# Mutating a minibinder against a Phenylobacterium response regulatory domain protein

The target is a response regulatory domain-containing protein from an unclassified Phenylobacterium, possibly just one domain of it.

Target sequence: MTIHGARVLVAEDDYLCASDLSDELRRAGACVIGPVPTASDAIALLDSGIDLVVLDVQLRGEIAMPVAQAADRRLIPFVVVSGYEESLFPELLDLAEAWYVKPVAFVSVSARIDALLAQQAS

Starting minibinder: SRFRRDMEEFAELFAKELRKAVEEGLSNSEKVKAIRKARKENPPLMKRIRNVVANSAEAREEGWNIVEDYIAEHHPDLLEEALKVIAELR

All structures and effects described here are model predictions, and none has been checked by experiment.

## Trial 1: R36Q and A54V

R36Q with A54V probably impairs binding severely. In the starting design, the binder's Arg36, in helix 2, forms a salt bridge with target Asp72 and rests against target Leu95. Binder Ala54, in helix 3, grazes target Asp47, Arg74 and Ile76. The variant cannot be placed reliably on the target. Glutamine gives up the charge and valine adds bulk, so either could be responsible. The starting design remains the incumbent.

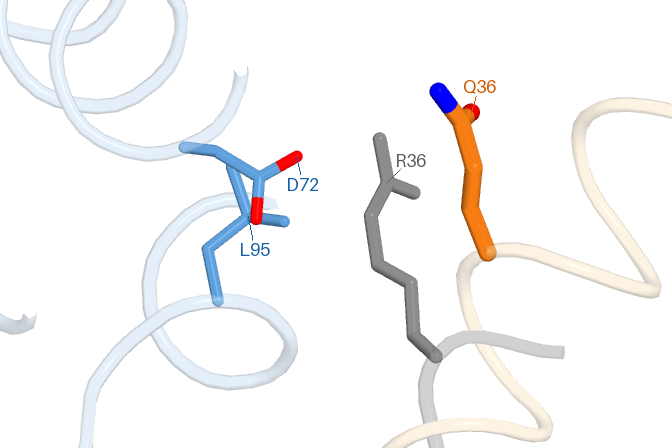
R36Q near target Asp72 and Leu95, with the old side chain in gray, the new one in orange and target residues in blue. In every panel, a dashed line is a polar contact in that particular model; the text goes by what most predictions agree on, which may be fewer bonds.

## Trial 2: N55H

With N55H, the binder is predicted to underperform the incumbent. Its loop residue Asn55 lies against target Asp47, whereas histidine hydrogen-bonds to that residue's backbone and meets target Gly49. Binder Arg60 also gains a salt bridge to Asp47, but binder Lys33 stops packing against target Asp94. That distant loss may outweigh the local gains, and the mutation is dropped.

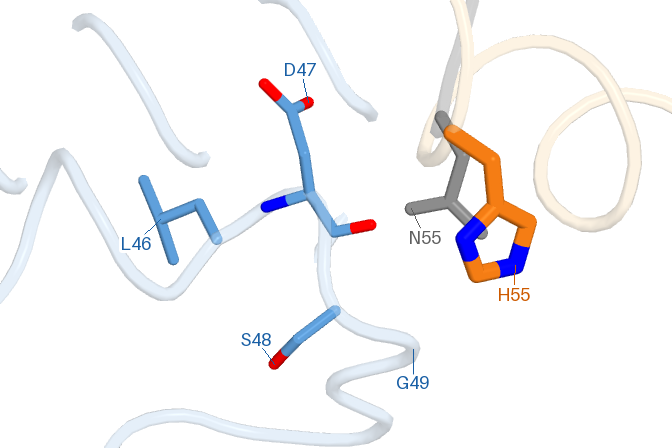
N55H beside target Leu46, Asp47, Ser48 and Gly49.

## Trial 3: A54R and N55H

When A54R accompanies N55H, predicted binding worsens. Binder Arg54 replaces alanine's faint contacts with a salt bridge to target Asp51, while His55 only brushes target Asp47 and Gly49. Again binder Arg60 pairs with Asp47, and binder Lys33 loses its packing against target Asp94. New salt bridges do not guarantee a better design, and neither mutation is kept.

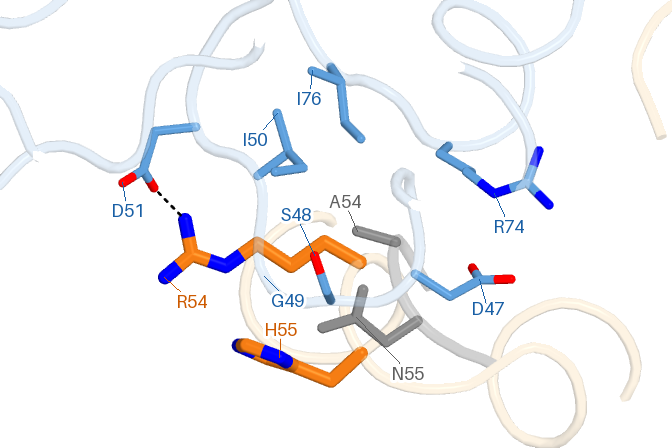
A54R and N55H near target Asp47, Gly49, Asp51, Arg74 and Ile76.

## Trial 4: R90D

The prediction for R90D is a large loss of binding. Arg90, the binder's last residue, makes only glancing contact with target Arg73, yet aspartate here leaves the model unsure where the binder sits. So slight a contact does not explain this. One possibility is that reversing the charge weakens overall attraction to an acidic target. The incumbent stands.

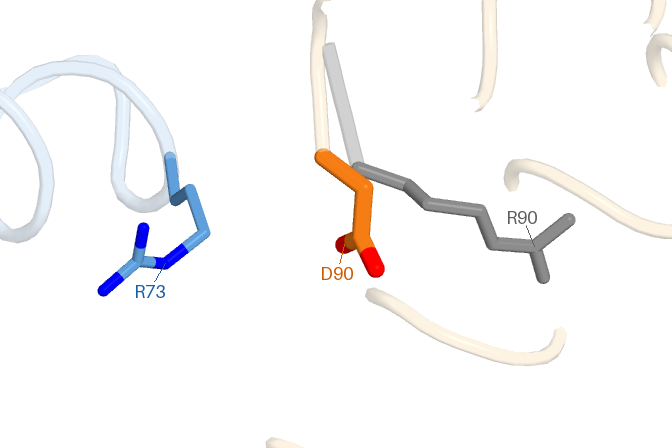
R90D near target Arg73, with the variant laid onto the earlier design's pose.

## Trial 5: R90K

Modelled binding improves under R90K. The binder's lysine skims target Arg73 just as arginine did, so the contacts offer no explanation. Alongside the aspartate result, this suggests that the position suits a positive charge, though it does not show why lysine is preferred. The variant becomes the incumbent.

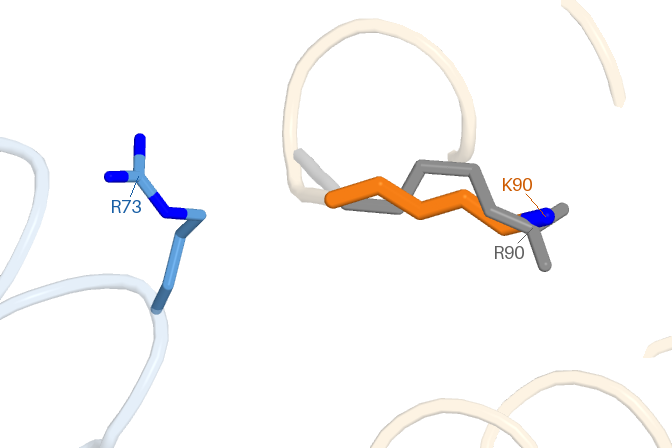
R90K near target Arg73.

## Trial 6: F3L and K40R

One would expect the F3L and K40R variant to bind more tightly than the incumbent. Binder position 3, in helix 1, has no lasting target contact with either side chain. In helix 2, binder Lys40 only grazes target Asp94, Ala96 and Glu97, but arginine hydrogen-bonds to the Asp94 backbone and lies against Glu97. Meanwhile, binder Val53 and Ala54 lose packing against target Leu75 and Ile76, respectively.

Arginine's broad guanidinium group offers more hydrogen-bond donors to this acidic patch. That is a plausible source of the gain, although F3L may contribute. Both mutations are carried forward.

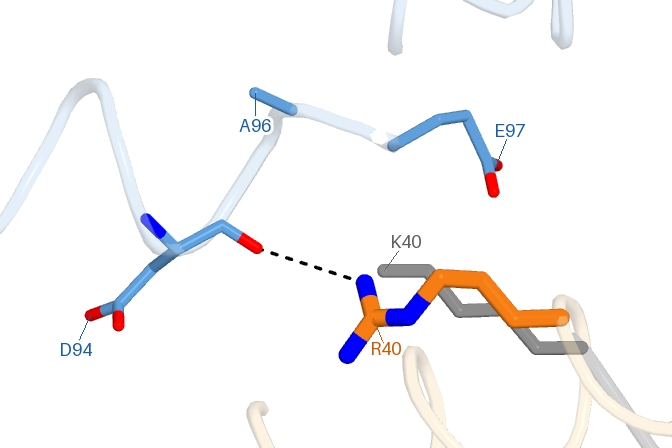
K40R beside target Asp94, Ala96 and Glu97.

## Trial 7: P43Q and K47E

P43Q with K47E is a probable major setback for binding. In binder helix 3, Pro43 sits against target Gln119 and Gln120, and Lys47 against Gln120. Both replacements merely brush Gln120. Losing proline's rigid ring may loosen the fit, and glutamate brings negative charge toward an acidic target. Their shares cannot be separated, and both are discarded.

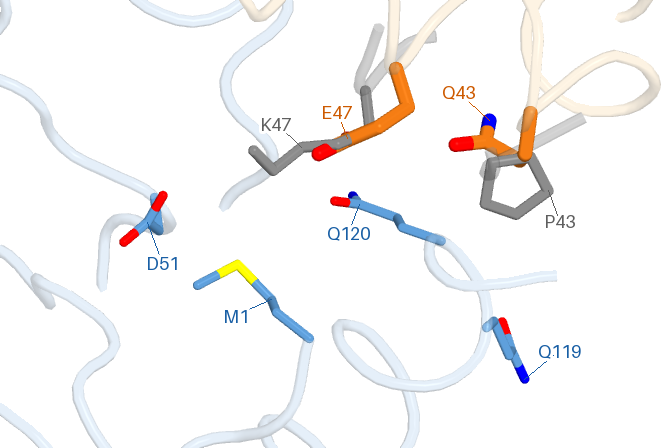
P43Q and K47E near target Met1, Asp51, Gln119 and Gln120.

## Trial 8: K33L and R39Q

Carrying K33L and R39Q, the binder is expected to fall far behind the incumbent. In its helix 2, Lys33 both packs and forms a salt bridge with target Asp94, while Arg39 pairs with target Asp72. Neither neutral replacement can supply a salt bridge, which may be why no dependable binding arrangement emerges. The incumbent is unchanged.

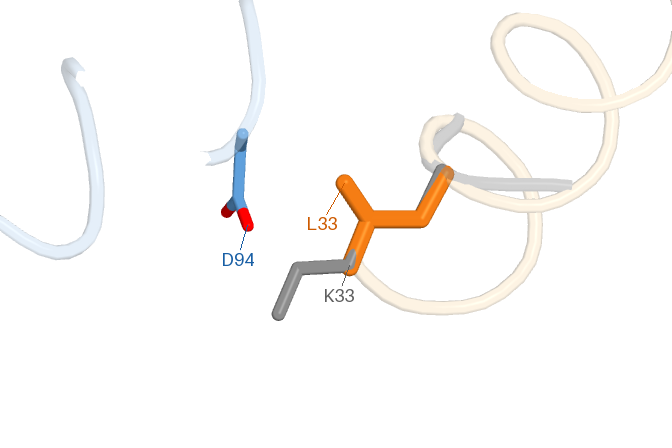
K33L near target Asp94, with the variant laid onto the earlier design's pose.

## Trial 9: R39M and I49V

With R39M and I49V, computed binding worsens sharply. Methionine keeps much of binder Arg39's length but lacks the charge that pairs with target Asp72. Valine shortens binder Ile49, which lies in helix 3 against target Leu75. The model cannot settle on a placement, perhaps through loss of the salt bridge, the hydrophobic contact or both. The pair is rejected.

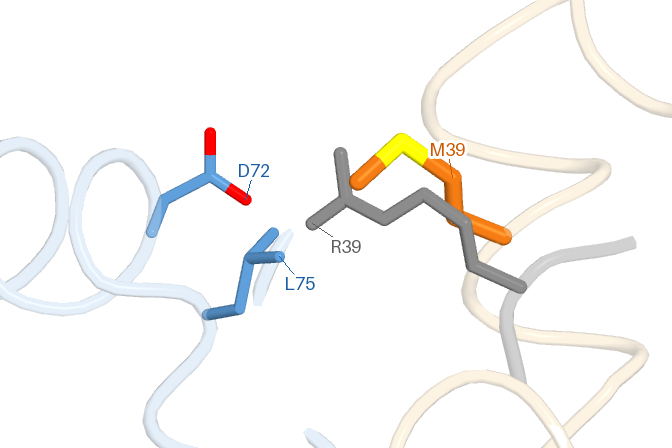
R39M near target Asp72 and Leu75.

## Trial 10: K33H and R39H

The forecast for K33H with R39H is a steep loss of binding. Histidine is shorter and mostly uncharged at neutral pH, making it a poor stand-in for binder Lys33 and Arg39 in their salt bridges to target Asp94 and Asp72. The complex is again uncertain, and the incumbent stays. Every variant lacking Arg39 fares badly, which suggests that its charge matters, though each carries a second mutation.

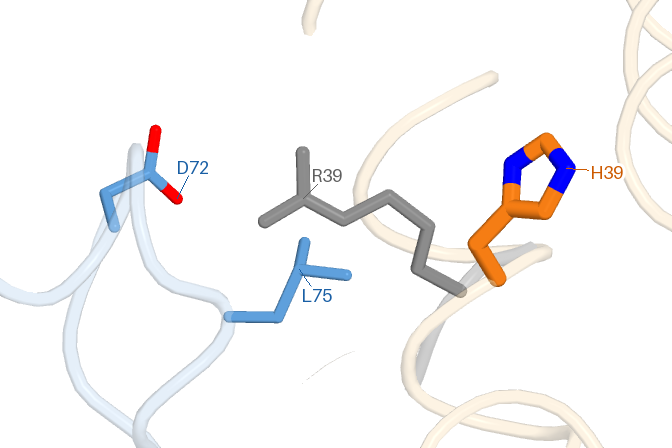
R39H near target Asp72 and Leu75, with the variant laid onto the earlier design's pose.

## Trial 11: N55R and N65D

Predicted binding is improved under N55R and N65D. Binder Arg55 trades asparagine's packing against target Asp47 for light contact with Asp47, Ser48 and Gly49. Binder position 65, in helix 4, makes no sustained target contact before or after. These contacts do not account for the gain. Arginine may feel a loose attraction to Asp47 that asparagine and histidine largely lack, or Asp65 may act within the binder. Both join the incumbent.

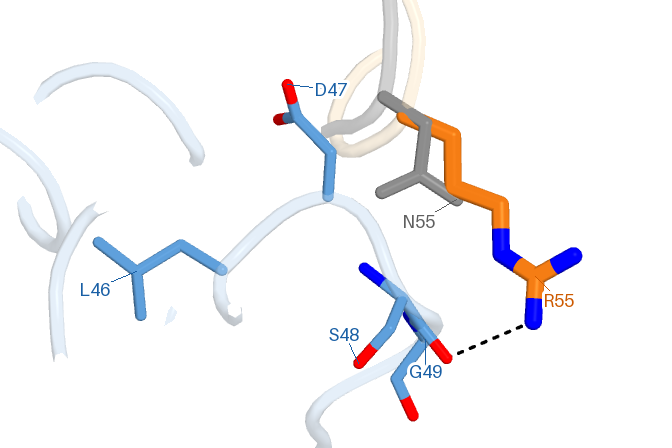
N55R beside target Leu46, Asp47, Ser48 and Gly49.

## Trial 12: M46A and R50A

One would expect M46A with R50A to make binding far weaker. In the incumbent's helix 3, Met46 only just reaches target Leu75. Binder Arg50 does much more, forming a salt bridge with target Asp51, lying along Leu75 and Ile76, and hydrogen-bonding to Gln120. With two alanines, no trustworthy complex is found. Losing arginine's charged tip and long stem is the likelier cause, but it is not isolated. Neither mutation is retained.

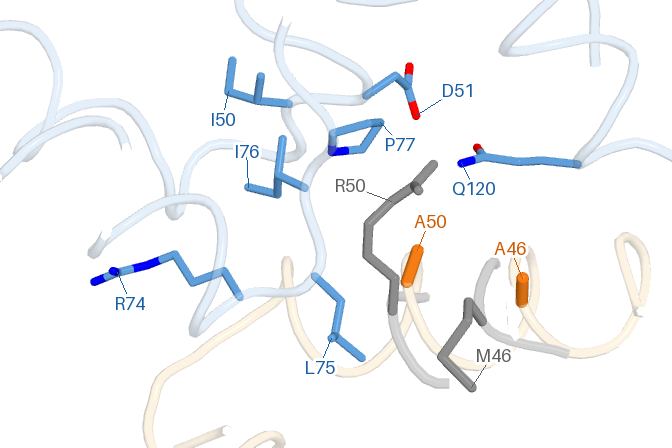
M46A and R50A near target Asp51, Leu75, Ile76 and Gln120.

## Trial 13: K47P and R48E

K47P with R48E probably damages binding badly. Binder Lys47 leans on target Gln120 and binder Arg48 grazes target Ser122, but neither replacement holds a contact. Binder Arg40 also loses its hold on target Asp94 and Glu97, and binder Pro43 its packing against target Gln119. New contacts, from binder Arg39 to target Leu75 and binder Arg55 to target Gly49, do not compensate. Proline may distort helix 3, while the pair also removes positive charge. The incumbent is kept.

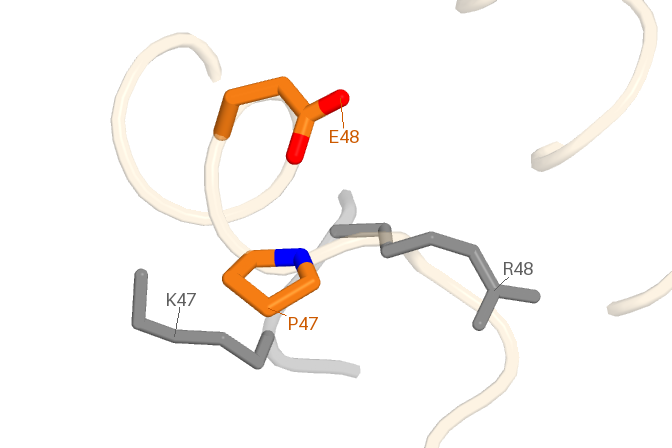
K47P and R48E, with the old binder laid onto the new pose and no target residue close enough to be drawn.

## Trial 14: L89F

With L89F, predicted binding tracks the incumbent closely. Binder Leu89, in helix 5, brushes target Arg73, and phenylalanine adds only a faint touch on target Asp72. The ring seems to find nothing to bury itself against at this polar edge, and the mutation is not adopted.

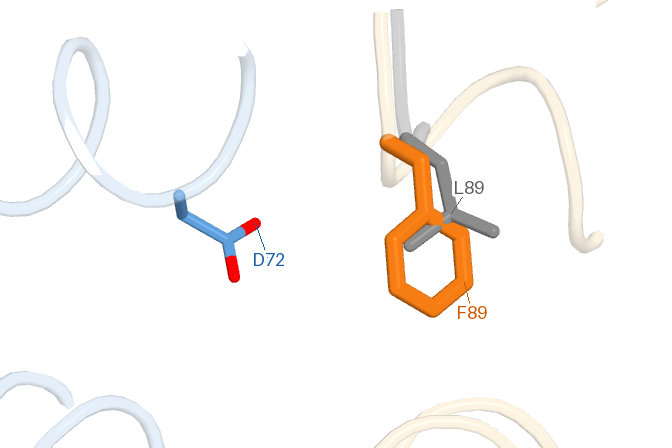
L89F near target Asp72.

## Trial 15: R55N and K90R

When R55N and K90R restore two starting residues, modelled binding worsens. Binder Asn55 regains its packing against target Asp47 and hydrogen-bonds to the backbone of target Gly49. Binder Arg50 gains a hydrogen bond to the backbone of target Asp51, and binder position 90 still skims target Arg73. The richer contacts do not explain the decline. It agrees with the earlier preference for Lys90, but leaves Arg55's own contribution unresolved. The incumbent stands.

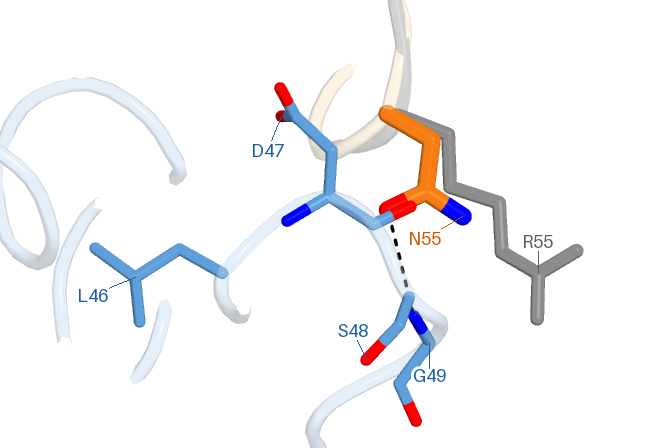
R55N beside target Leu46, Asp47, Ser48 and Gly49.

## Trial 16: P43N and P44E

The predicted result of P43N with P44E is a heavy loss of binding. Binder Pro43 fits against target Gln119 and Gln120, whereas asparagine only grazes Gln119. Binder Pro44 meets target Gln120, Ala121 and Ser122, of which glutamate keeps only Gln120. Binder Arg50 also loses its hydrogen bond to Gln120, and binder Lys33 its packing against target Asp94. The prolines may shape the start of helix 3 to fit the target's C-terminal end, and both stay.

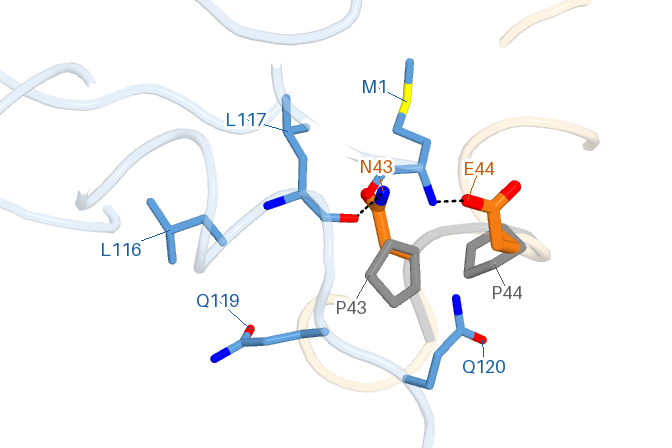
P43N and P44E near target Leu116, Leu117, Gln119 and Gln120, with the old binder laid onto the new pose.

## The final design

The best design is the incumbent from trial 11, carrying F3L, K40R, N55R, N65D and R90K. It is predicted to bind far better than the starting design, with a confidently modelled interface.

Final sequence: SRLRRDMEEFAELFAKELRKAVEEGLSNSEKVKAIRKARRENPPLMKRIRNVVARSAEAREEGWDIVEDYIAEHHPDLLEEALKVIAELK

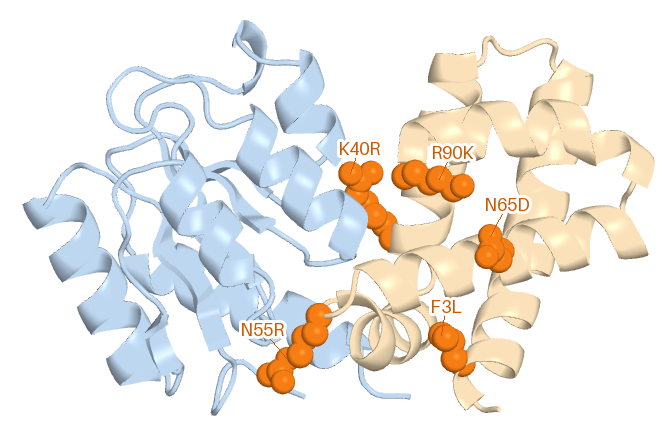
The final complex, with the target in pale blue, the binder in pale orange and side chains that differ from the start as orange spheres.

## What this target wants from a binder

The predictions favor long, positively charged side chains along binder helix 2. In the final model, Lys33 forms a salt bridge with target Asp94, and Arg36 and Arg39 both pair with target Asp72. Arg40 pairs with target Glu97 and hydrogen-bonds to the Asp94 backbone.

In binder helix 3, they favor compact prolines at 43 and 44 and lysine at 47 against the target's end, around Gln120. Hydrophobic Ile49 covers target Leu75, and Arg50 combines packing there with polar bonds to target Asp51 and Gln120. At the margins, Lys90 is preferred, and Arg55 is favored together with Asp65. Binder Arg60 lies against the like-charged target Arg74, but no trial tests replacing it.

The predictions argue against neutralizing the helix 2 salt bridges, trimming the side chains around target Leu75, replacing the prolines, or putting proline at 47. They also disfavor histidine at 55 and acidic residues at 44, 47, 48 or 90. Most of these lessons come from paired mutations, so they are firmer for regions than for single residues.